Mutating a nanobody against CheD

The target is the probable chemoreceptor glutamine deamidase CheD from Pararhodospirillum.

Target sequence: MIPMTNDPTISRRRVVDPRTGSTLIRLQRSEHHVSRVLSEVLSCEIAACVALCVHDGQRSLGGMMSVLLPARSQDAMVSAACERYGVHVLERLFIDLERAGGRRTRLEARLYGGAERDPADLSAGPRTVALIERVLEEWGIVISEQDTGGLNVRRVQFSPVTGRARVSVLDEVRADQILLQEVRRAPVLMHGPSGTIEVYE

Starting nanobody, numbered sequentially along the chain: QVQLVESGGGLVQPRGSLRLSCAASGFTFSSYDMSWYRQAPGKEREMVSTINSNGALTNYSDSVKGRFTISRDNAKNTVYLHMNSLKPEDTAVYYCNAFLRYEDPWGQGTQVTVSS

Here is the predicted structure of the unmutated complex.
């Protein structure tokens, strides 16, 4: 199956619970979502990818993103481009969060995933965690909960309005499926028209 | 024009109860989530409780969970906060708010004072 909407920025999916009106919004690698709606729950299933959940408790809003850095390279230019890519994904989340009325100075963060499972580079998950930790520290954003690394593949469900998260460990059959999806969505690194290293999704 | 008018505040003794009301107008009330916030002197405004548009889902800050109950009456365009087991640290101006797309309306609020 080759869905027409396999673009990482468009692959959100919504499921509504008719009993409560709760909406589950599924995110994939390099996607983010910001919400001010109490009934919306953001969800992702992640192996090596890292989920960042942020909550502004004073404005009752928040967001979630998922990201995974590309495999390590010995080439310093490639490494720098990969880091810029990771920072850019975070910046997209925070731009939307501020547009919704959130403020970085009020945010509390939760961090999940980053398993040592990427077959191209077992360190990709932990490196992504470290990048996010460094950026959050530079921005003065407190991490209130963290469940990262190891071999677990996780389902994360996050309520942006309440700031609450629920994390489940997935069985190995489901974990293998998720890992394959993460690999298929890996960005491509190429020399761009300007001669610099660029990251393509 | 969006208006939110809070009422029902007052002076109450510790362990007492109070019920706040917020009358809303100028928007389709039944389409929006409603929240209560409070602001104590010298502190930032903080979320107290939120209720979704049809009233099926509620959320409370940890500091008020189990003591406060949020409700709404969509026929009267009103949201309520029933406060039980009040403590001196609940002293604040209480505001209601709706998460409107292009507006962030605030009313004058209603003062709740719990004697120490």
């Amino acid at each position: 199956m080759i869905p027409m909407t396999n673009d990482p920025t468009i692959s959100r999916r919504r499921v509504v619970d008719p009993r409560t009106g709760s909406t589950l919004i599924r995110l994939q690698r390099s996607e983010h979502h910001v919400s001010r709606v109490l009934s919306e729950v953001l969800s992702c299933e992640i192996a090596a990818c890292v989920a960042l959940c942020v909550h502004d408790g004073q404005r009752s809003l928040g967001g979630m993103m998922s990201v995974l850095l590309p495999a390590r390279s010995q080439d310093a230019m490639v490494s720098a481009a990969c880091e810029r890519y990771g920072v850019h994904v975070l910046e997209r989340l925070f731009i939307d969060l501020e547009r919704a009325g959130g403020r970085r100075t009020r945010l509390e963060a939760r961090l999940y995933g980053g398993a040592e499972r990427d077959p191209a580079d077992l360190s990709a998950g932990p490196r992504t965690v470290a990048l996010i930790e460094r950026v959050l520290e530079e921005w003065g954003i407190v991490i209130s909960e963290q469940d990262t690394g190891g071999l677990n593949v996780r389902r994360v469900q996050f309520s942006p309005v309440t700031g609450r998260a629920r994390v489940s460990v997935l069985d190995e059959v489901r974990a293998d499926q998720i890992l394959l999806q993460e690999v298929r969505r890996a960005p491509v690194l190429m020399h761009g028209p300007s001669g610099t290293i660029e990251v393509y999704e | 024009q969006v208006q939110l008018v809070e009422s029902g505040g007052g002076l109450v003794q510790p362990r007492g109860s109070l019920r706040l009301s917020c009358a809303a107008s100028g928007f389709t009330f039944s389409s929006y989530d409603m929240s209560w916030y409070r602001q104590a002197p010298g502190k930032e405004r903080e979320m107290v409780s939120t209720i979704n548009s049809n009233g099926a889902l509620t959320n409370y800050s940890d500091s008020v969970k189990g003591r406060f109950t949020i409700s709404r009456d969509n026929a009267k365009n009103t949201v309520y906060l029933h406060m039980n087991s009040l403590k001196p640290e609940d002293t604040a101006v209480y505001y209601c708010n709706a998460f409107l797309r292009y507006e962030d309306p605030w009313g004058q609020g209603t003062q709740v004072t719990v004697s120490s």

All structures and effects described here are a model's predictions, unverified by experiment.

1. Do L57I and N59I damage the interface with the target? Prediction: Yes, binding likely suffers greatly. In the starting binder's CDR2, Leu57 rests on target Leu38 and Ser39, while Asn59 touches target Thr162 and hydrogen-bonds to target Arg164. The variant has no reliable docking position, and the two effects cannot be separated.

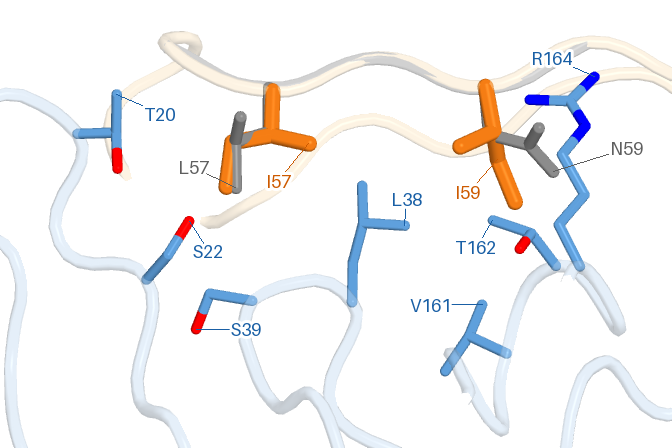
L57I and N59I overlaid on the parent's pose near target Leu38, Ser39, Thr162 and Arg164, with old side chains gray, new ones orange and target residues blue. These views use one predicted model apiece and draw its polar contacts as dashes; the text counts only contacts that most of the models share.

2. Do D33F and F99E reduce binding? Prediction: Yes, they reduce it sharply. Binder Asp33 in CDR1 hydrogen-bonds to the backbone of target Leu38, and Phe99 in CDR3 lies against target Ser60. Phenylalanine cannot make that bond, and glutamate replaces a packing ring with a charge. Either may explain why the variant cannot be placed with confidence.

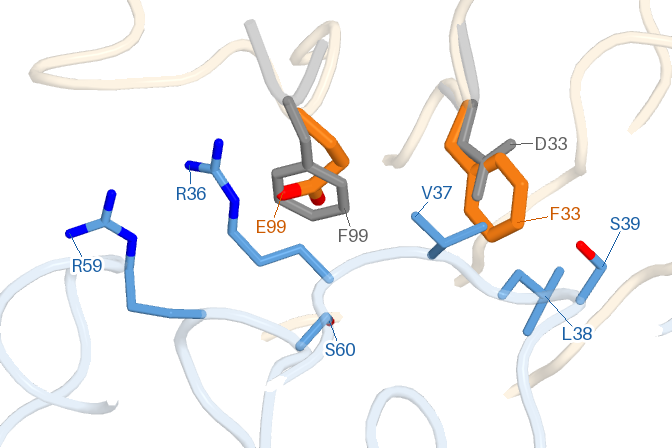
D33F and F99E overlaid on the parent's pose near target Arg36, Leu38 and Ser60.

3. How would you characterise the impact of A56G and L100N on the bound state? Prediction: It is stabilised, and this variant becomes the parent sequence. Position 56 in CDR2 has no lasting target contact before or after, and position 100 in CDR3 loses its backbone hydrogen bond to target Arg36. Binder Glu44 and Asp104 gain salt bridges to target Arg106 and Arg36, respectively. These may outweigh the other losses: binder Tyr37 and Phe99 leave target Ser60, and binder Asn59 no longer bonds to target Arg164.

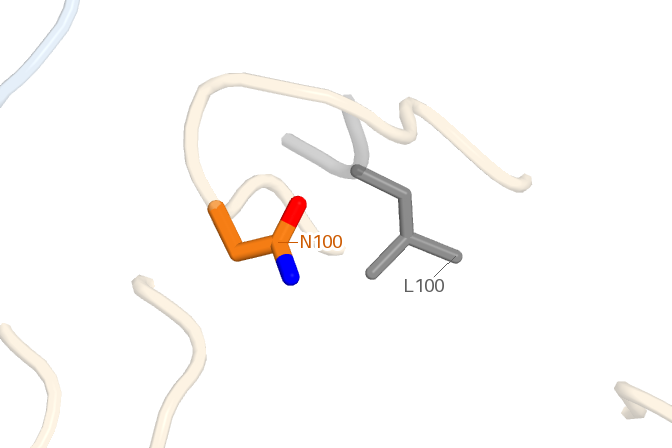
L100N with the earlier binder overlaid on the new pose and no target residue near enough to draw.

4. Do N52D and N100I strengthen or weaken the complex? Prediction: They weaken it greatly. Asn52 in CDR2 sits against target Leu38, which aspartate only grazes, while binder position 100 stays out of steady contact. A charge beside the hydrophobic leucine is a plausible cause, though N100I may contribute.

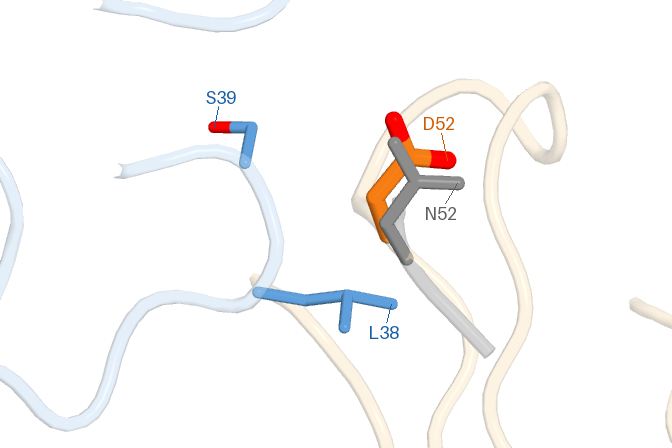
N52D beside target Leu38 and Ser39.

5. Could R101E cost the binder some of its grip? Prediction: Yes, the grip loosens. Arg101 in CDR3 forms a salt bridge with target Glu40, despite lying near the positive target Arg14. Glutamate engages neither, suggesting that the bridge is worth more than relief from that repulsion.

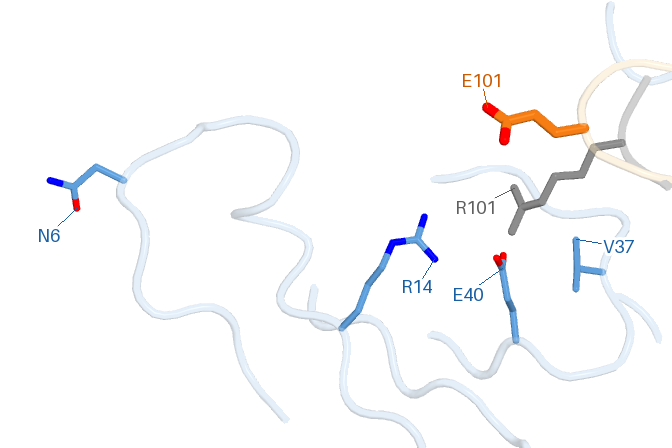
R101E with target Arg14, Val37 and Glu40.

6. Do T50S and D104I damage the interface? Prediction: Yes, binding likely suffers. Thr50 in CDR2 packs against target Leu38, whereas the smaller serine only brushes target Leu38 and Val161. In CDR3, replacing Asp104 removes a salt bridge to target Arg36, although binder Glu103 takes that partner over. Either mutation could be responsible.

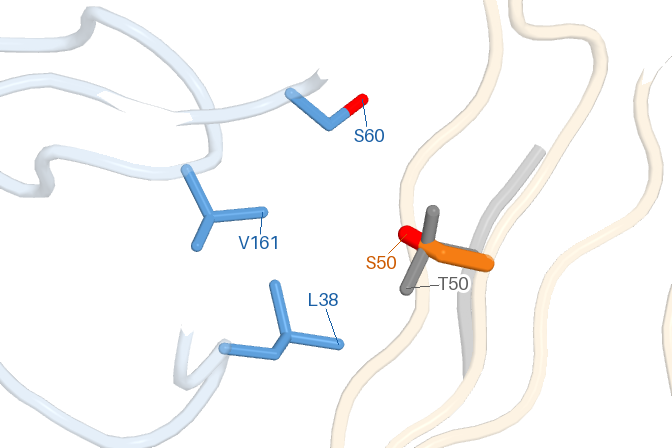
T50S with target Leu38, Ser60 and Val161.

7. Does S53P reduce binding? Prediction: No, it increases it greatly, and this variant becomes the parent sequence. Neither residue at this CDR2 position holds a target contact, but framework Tyr37 gains a hydrogen bond to target Arg59. Proline restricts the backbone and may steady the loop in a shape suited to binding, though the contacts alone do not establish this.

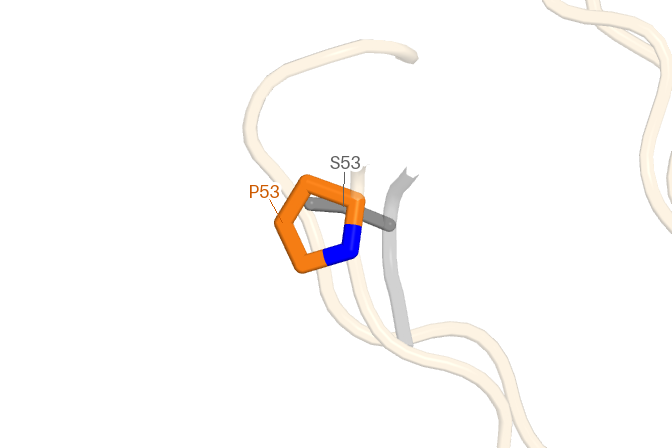
S53P, with no target residue near enough to draw.

8. What is the impact of L57I and D104N on the bound state? Prediction: It is destabilised. Binder Ile57 keeps the packing against target Leu38 and Ser39. Binder Asp104 bridges to target Arg36 and Arg59, but neutral asparagine only skims Arg36. The binder also loses the Tyr37 bond to target Arg59 and the Phe99 contact with target Val37. The missing charge is the likelier cause, although it is not tested alone.

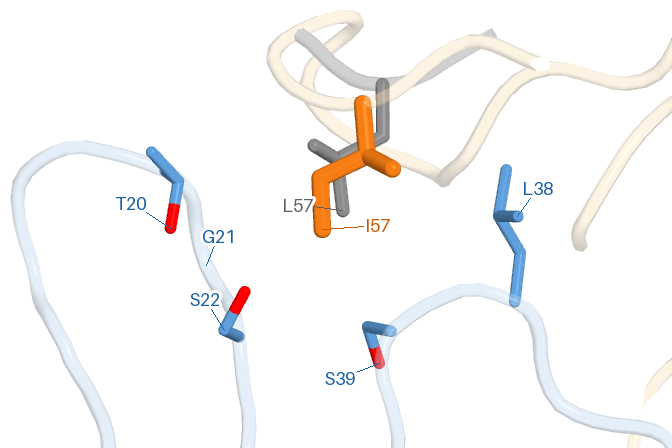
L57I with target Thr20, Ser22, Leu38 and Ser39.

9. Do T50V and Y102R strengthen or weaken the complex? Prediction: They strengthen it, and both join the parent sequence. Binder Val50 meets target Leu38 as threonine does, but with a methyl in place of the hydroxyl, which may suit a hydrophobic partner better. Position 102 in CDR3 has no persistent contact with either side chain, yet a contribution from it cannot be excluded.

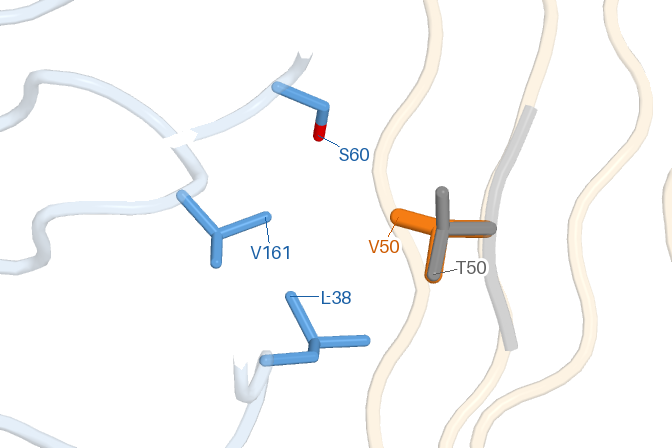
T50V with target Leu38, Ser60 and Val161.

10. Could D33G and F99Y cost the binder some grip? Prediction: Yes, the grip loosens severely, leaving no dependable pose. Glycine lacks the side chain that bonds binder Asp33 to the backbone of target Leu38. Binder Phe99 now lies against target Arg36 and Val37, where an added hydroxyl might also fit poorly.

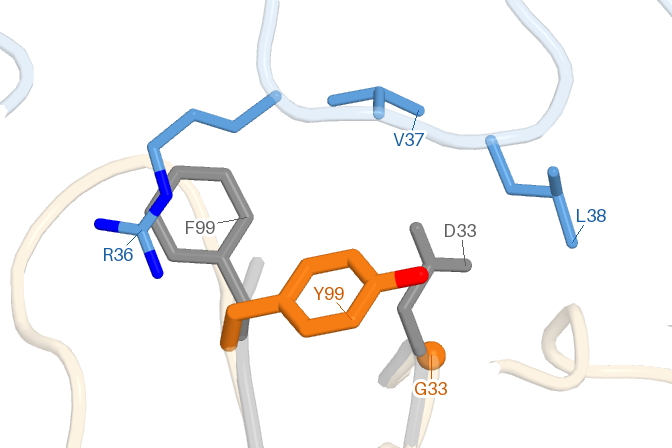
D33G and F99Y overlaid on the parent's pose near target Arg36, Val37 and Leu38.

11. Do D33W and T58V damage the interface? Prediction: Yes, binding likely suffers badly, and the binder's placement becomes uncertain. Thr58 in CDR2 scarcely reaches target Leu38, so suspicion falls mainly on losing the bond from binder Asp33 to that leucine's backbone.

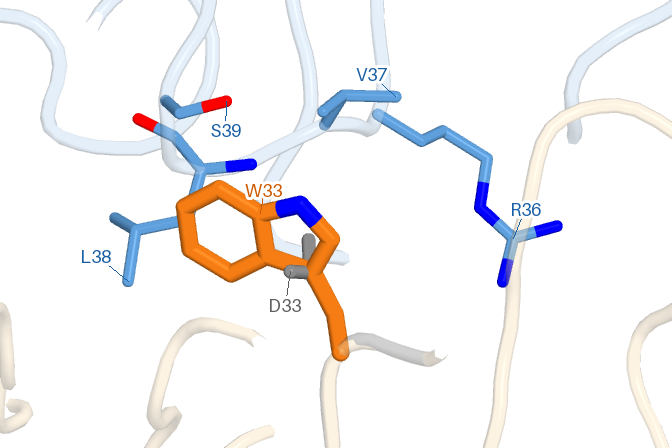
D33W overlaid on the parent's pose near target Val37, Leu38 and Ser39.

12. Do N100K and R101K reduce binding? Prediction: Yes, they reduce it sharply, and the pose shifts. Binder Arg101 touches target Val37 and pairs with target Glu40. Lysine keeps the charge but neither contact, perhaps because it lacks arginine's broad, flat tip. Binder Lys100 just grazes target Met1, and binder Arg102 picks up target Arg99. Meanwhile, framework Tyr37 loses its bond to target Arg59, and framework Glu44 and Glu46 lose contacts with target Gln58.

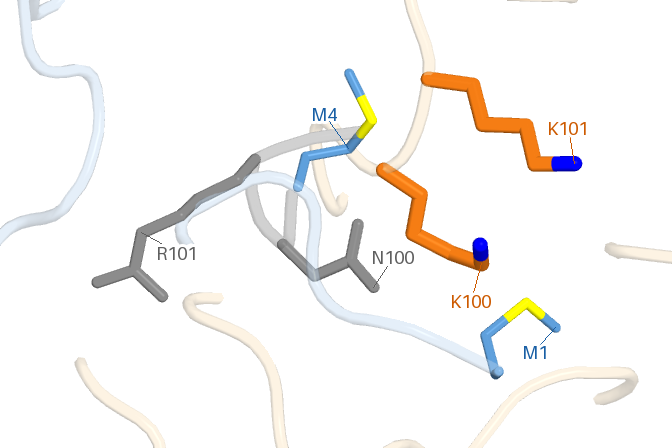
N100K and R101K near target Met1 and Met4, with the earlier binder overlaid on the new pose.

13. How does N59W affect the bound state? Prediction: It is strongly destabilised. Binder position 59 still touches target Thr162, but framework Tyr37 loses both hydrogen bonds to target Arg59, and framework Glu44 loses its bond to target Gln58. The bulky ring may nudge the framework out of alignment.

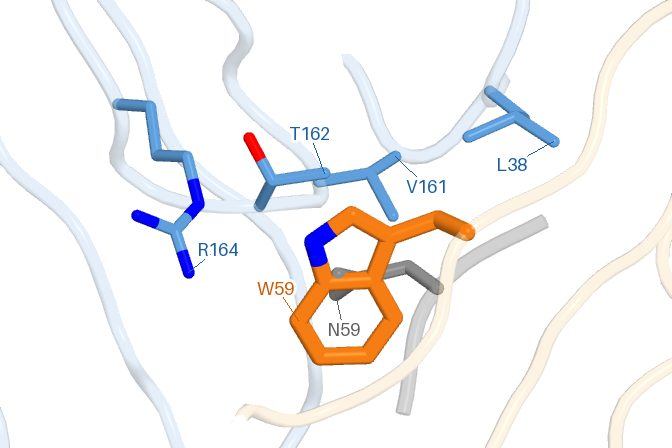
N59W with target Leu38, Val161, Thr162 and Arg164.

14. Does D33Y strengthen or weaken the complex? Prediction: It weakens it greatly, and no convincing pose emerges. This mutation isolates binder Asp33. Since variants carrying tiny glycine or large aromatics here all fare poorly, losing the hydrogen bond to the backbone of target Leu38 is a better shared explanation than crowding.

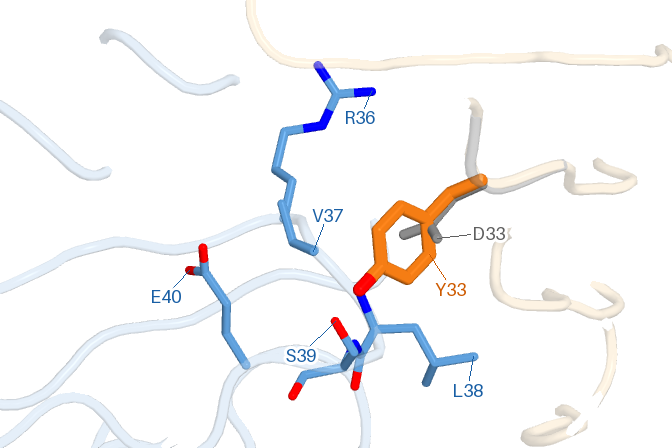
D33Y overlaid on the parent's pose near target Val37, Leu38, Ser39 and Glu40.

15. Could N52L and L57W cost the binder some grip? Prediction: Yes, the grip loosens severely, with no settled docking position. Binder Asn52 and Leu57 both lie against target Leu38, and Leu57 also meets target Ser39. The bulkier replacements may crowd this patch, but neither is tested alone.

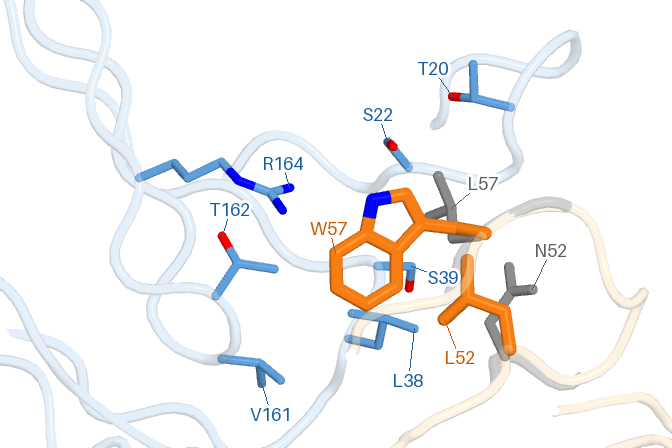
N52L and L57W overlaid on the parent's pose near target Thr20, Ser22, Leu38 and Ser39.

The best design carries T50V, S53P, A56G, L100N and Y102R. It has a confidently modelled interface and is predicted to bind far better than the starting nanobody.

Final sequence: QVQLVESGGGLVQPRGSLRLSCAASGFTFSSYDMSWYRQAPGKEREMVSVINPNGGLTNYSDSVKGRFTISRDNAKNTVYLHMNSLKPEDTAVYYCNAFNRREDPWGQGTQVTVSS

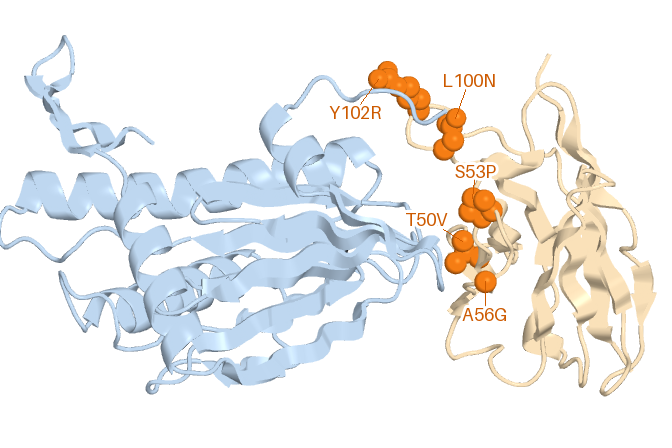
The whole final complex, with the target pale blue, the binder pale orange and side chains that differ from the start as orange spheres.

The predictions favor a binder that fits closely around target Leu38. Binder Asp33 bonds to its backbone, while hydrophobic Val50 and Leu57 and neutral Asn52 pack against it. Proline at binder position 53 gives the only gain traceable to a single mutation, apparently without a direct contact.

Around this patch, they favor complementary charges: binder Asp104 with target Arg36 and Arg59, binder Glu44 with target Arg103 and Arg106, and binder Arg101 with target Glu40. Binder Phe99 supplies a ring against target Arg36 and Val37, and framework Tyr37 and Glu44 hydrogen-bond to target Arg59 and Gln58, respectively.

On the binder, the predictions argue against replacing Asp33, reversing the charge at 101 or placing tryptophan at 59. Less certainly, because those mutations come in pairs, they also discourage neutralising Asp104, shrinking residue 50, enlarging Leu57, or replacing Asn52 or Phe99.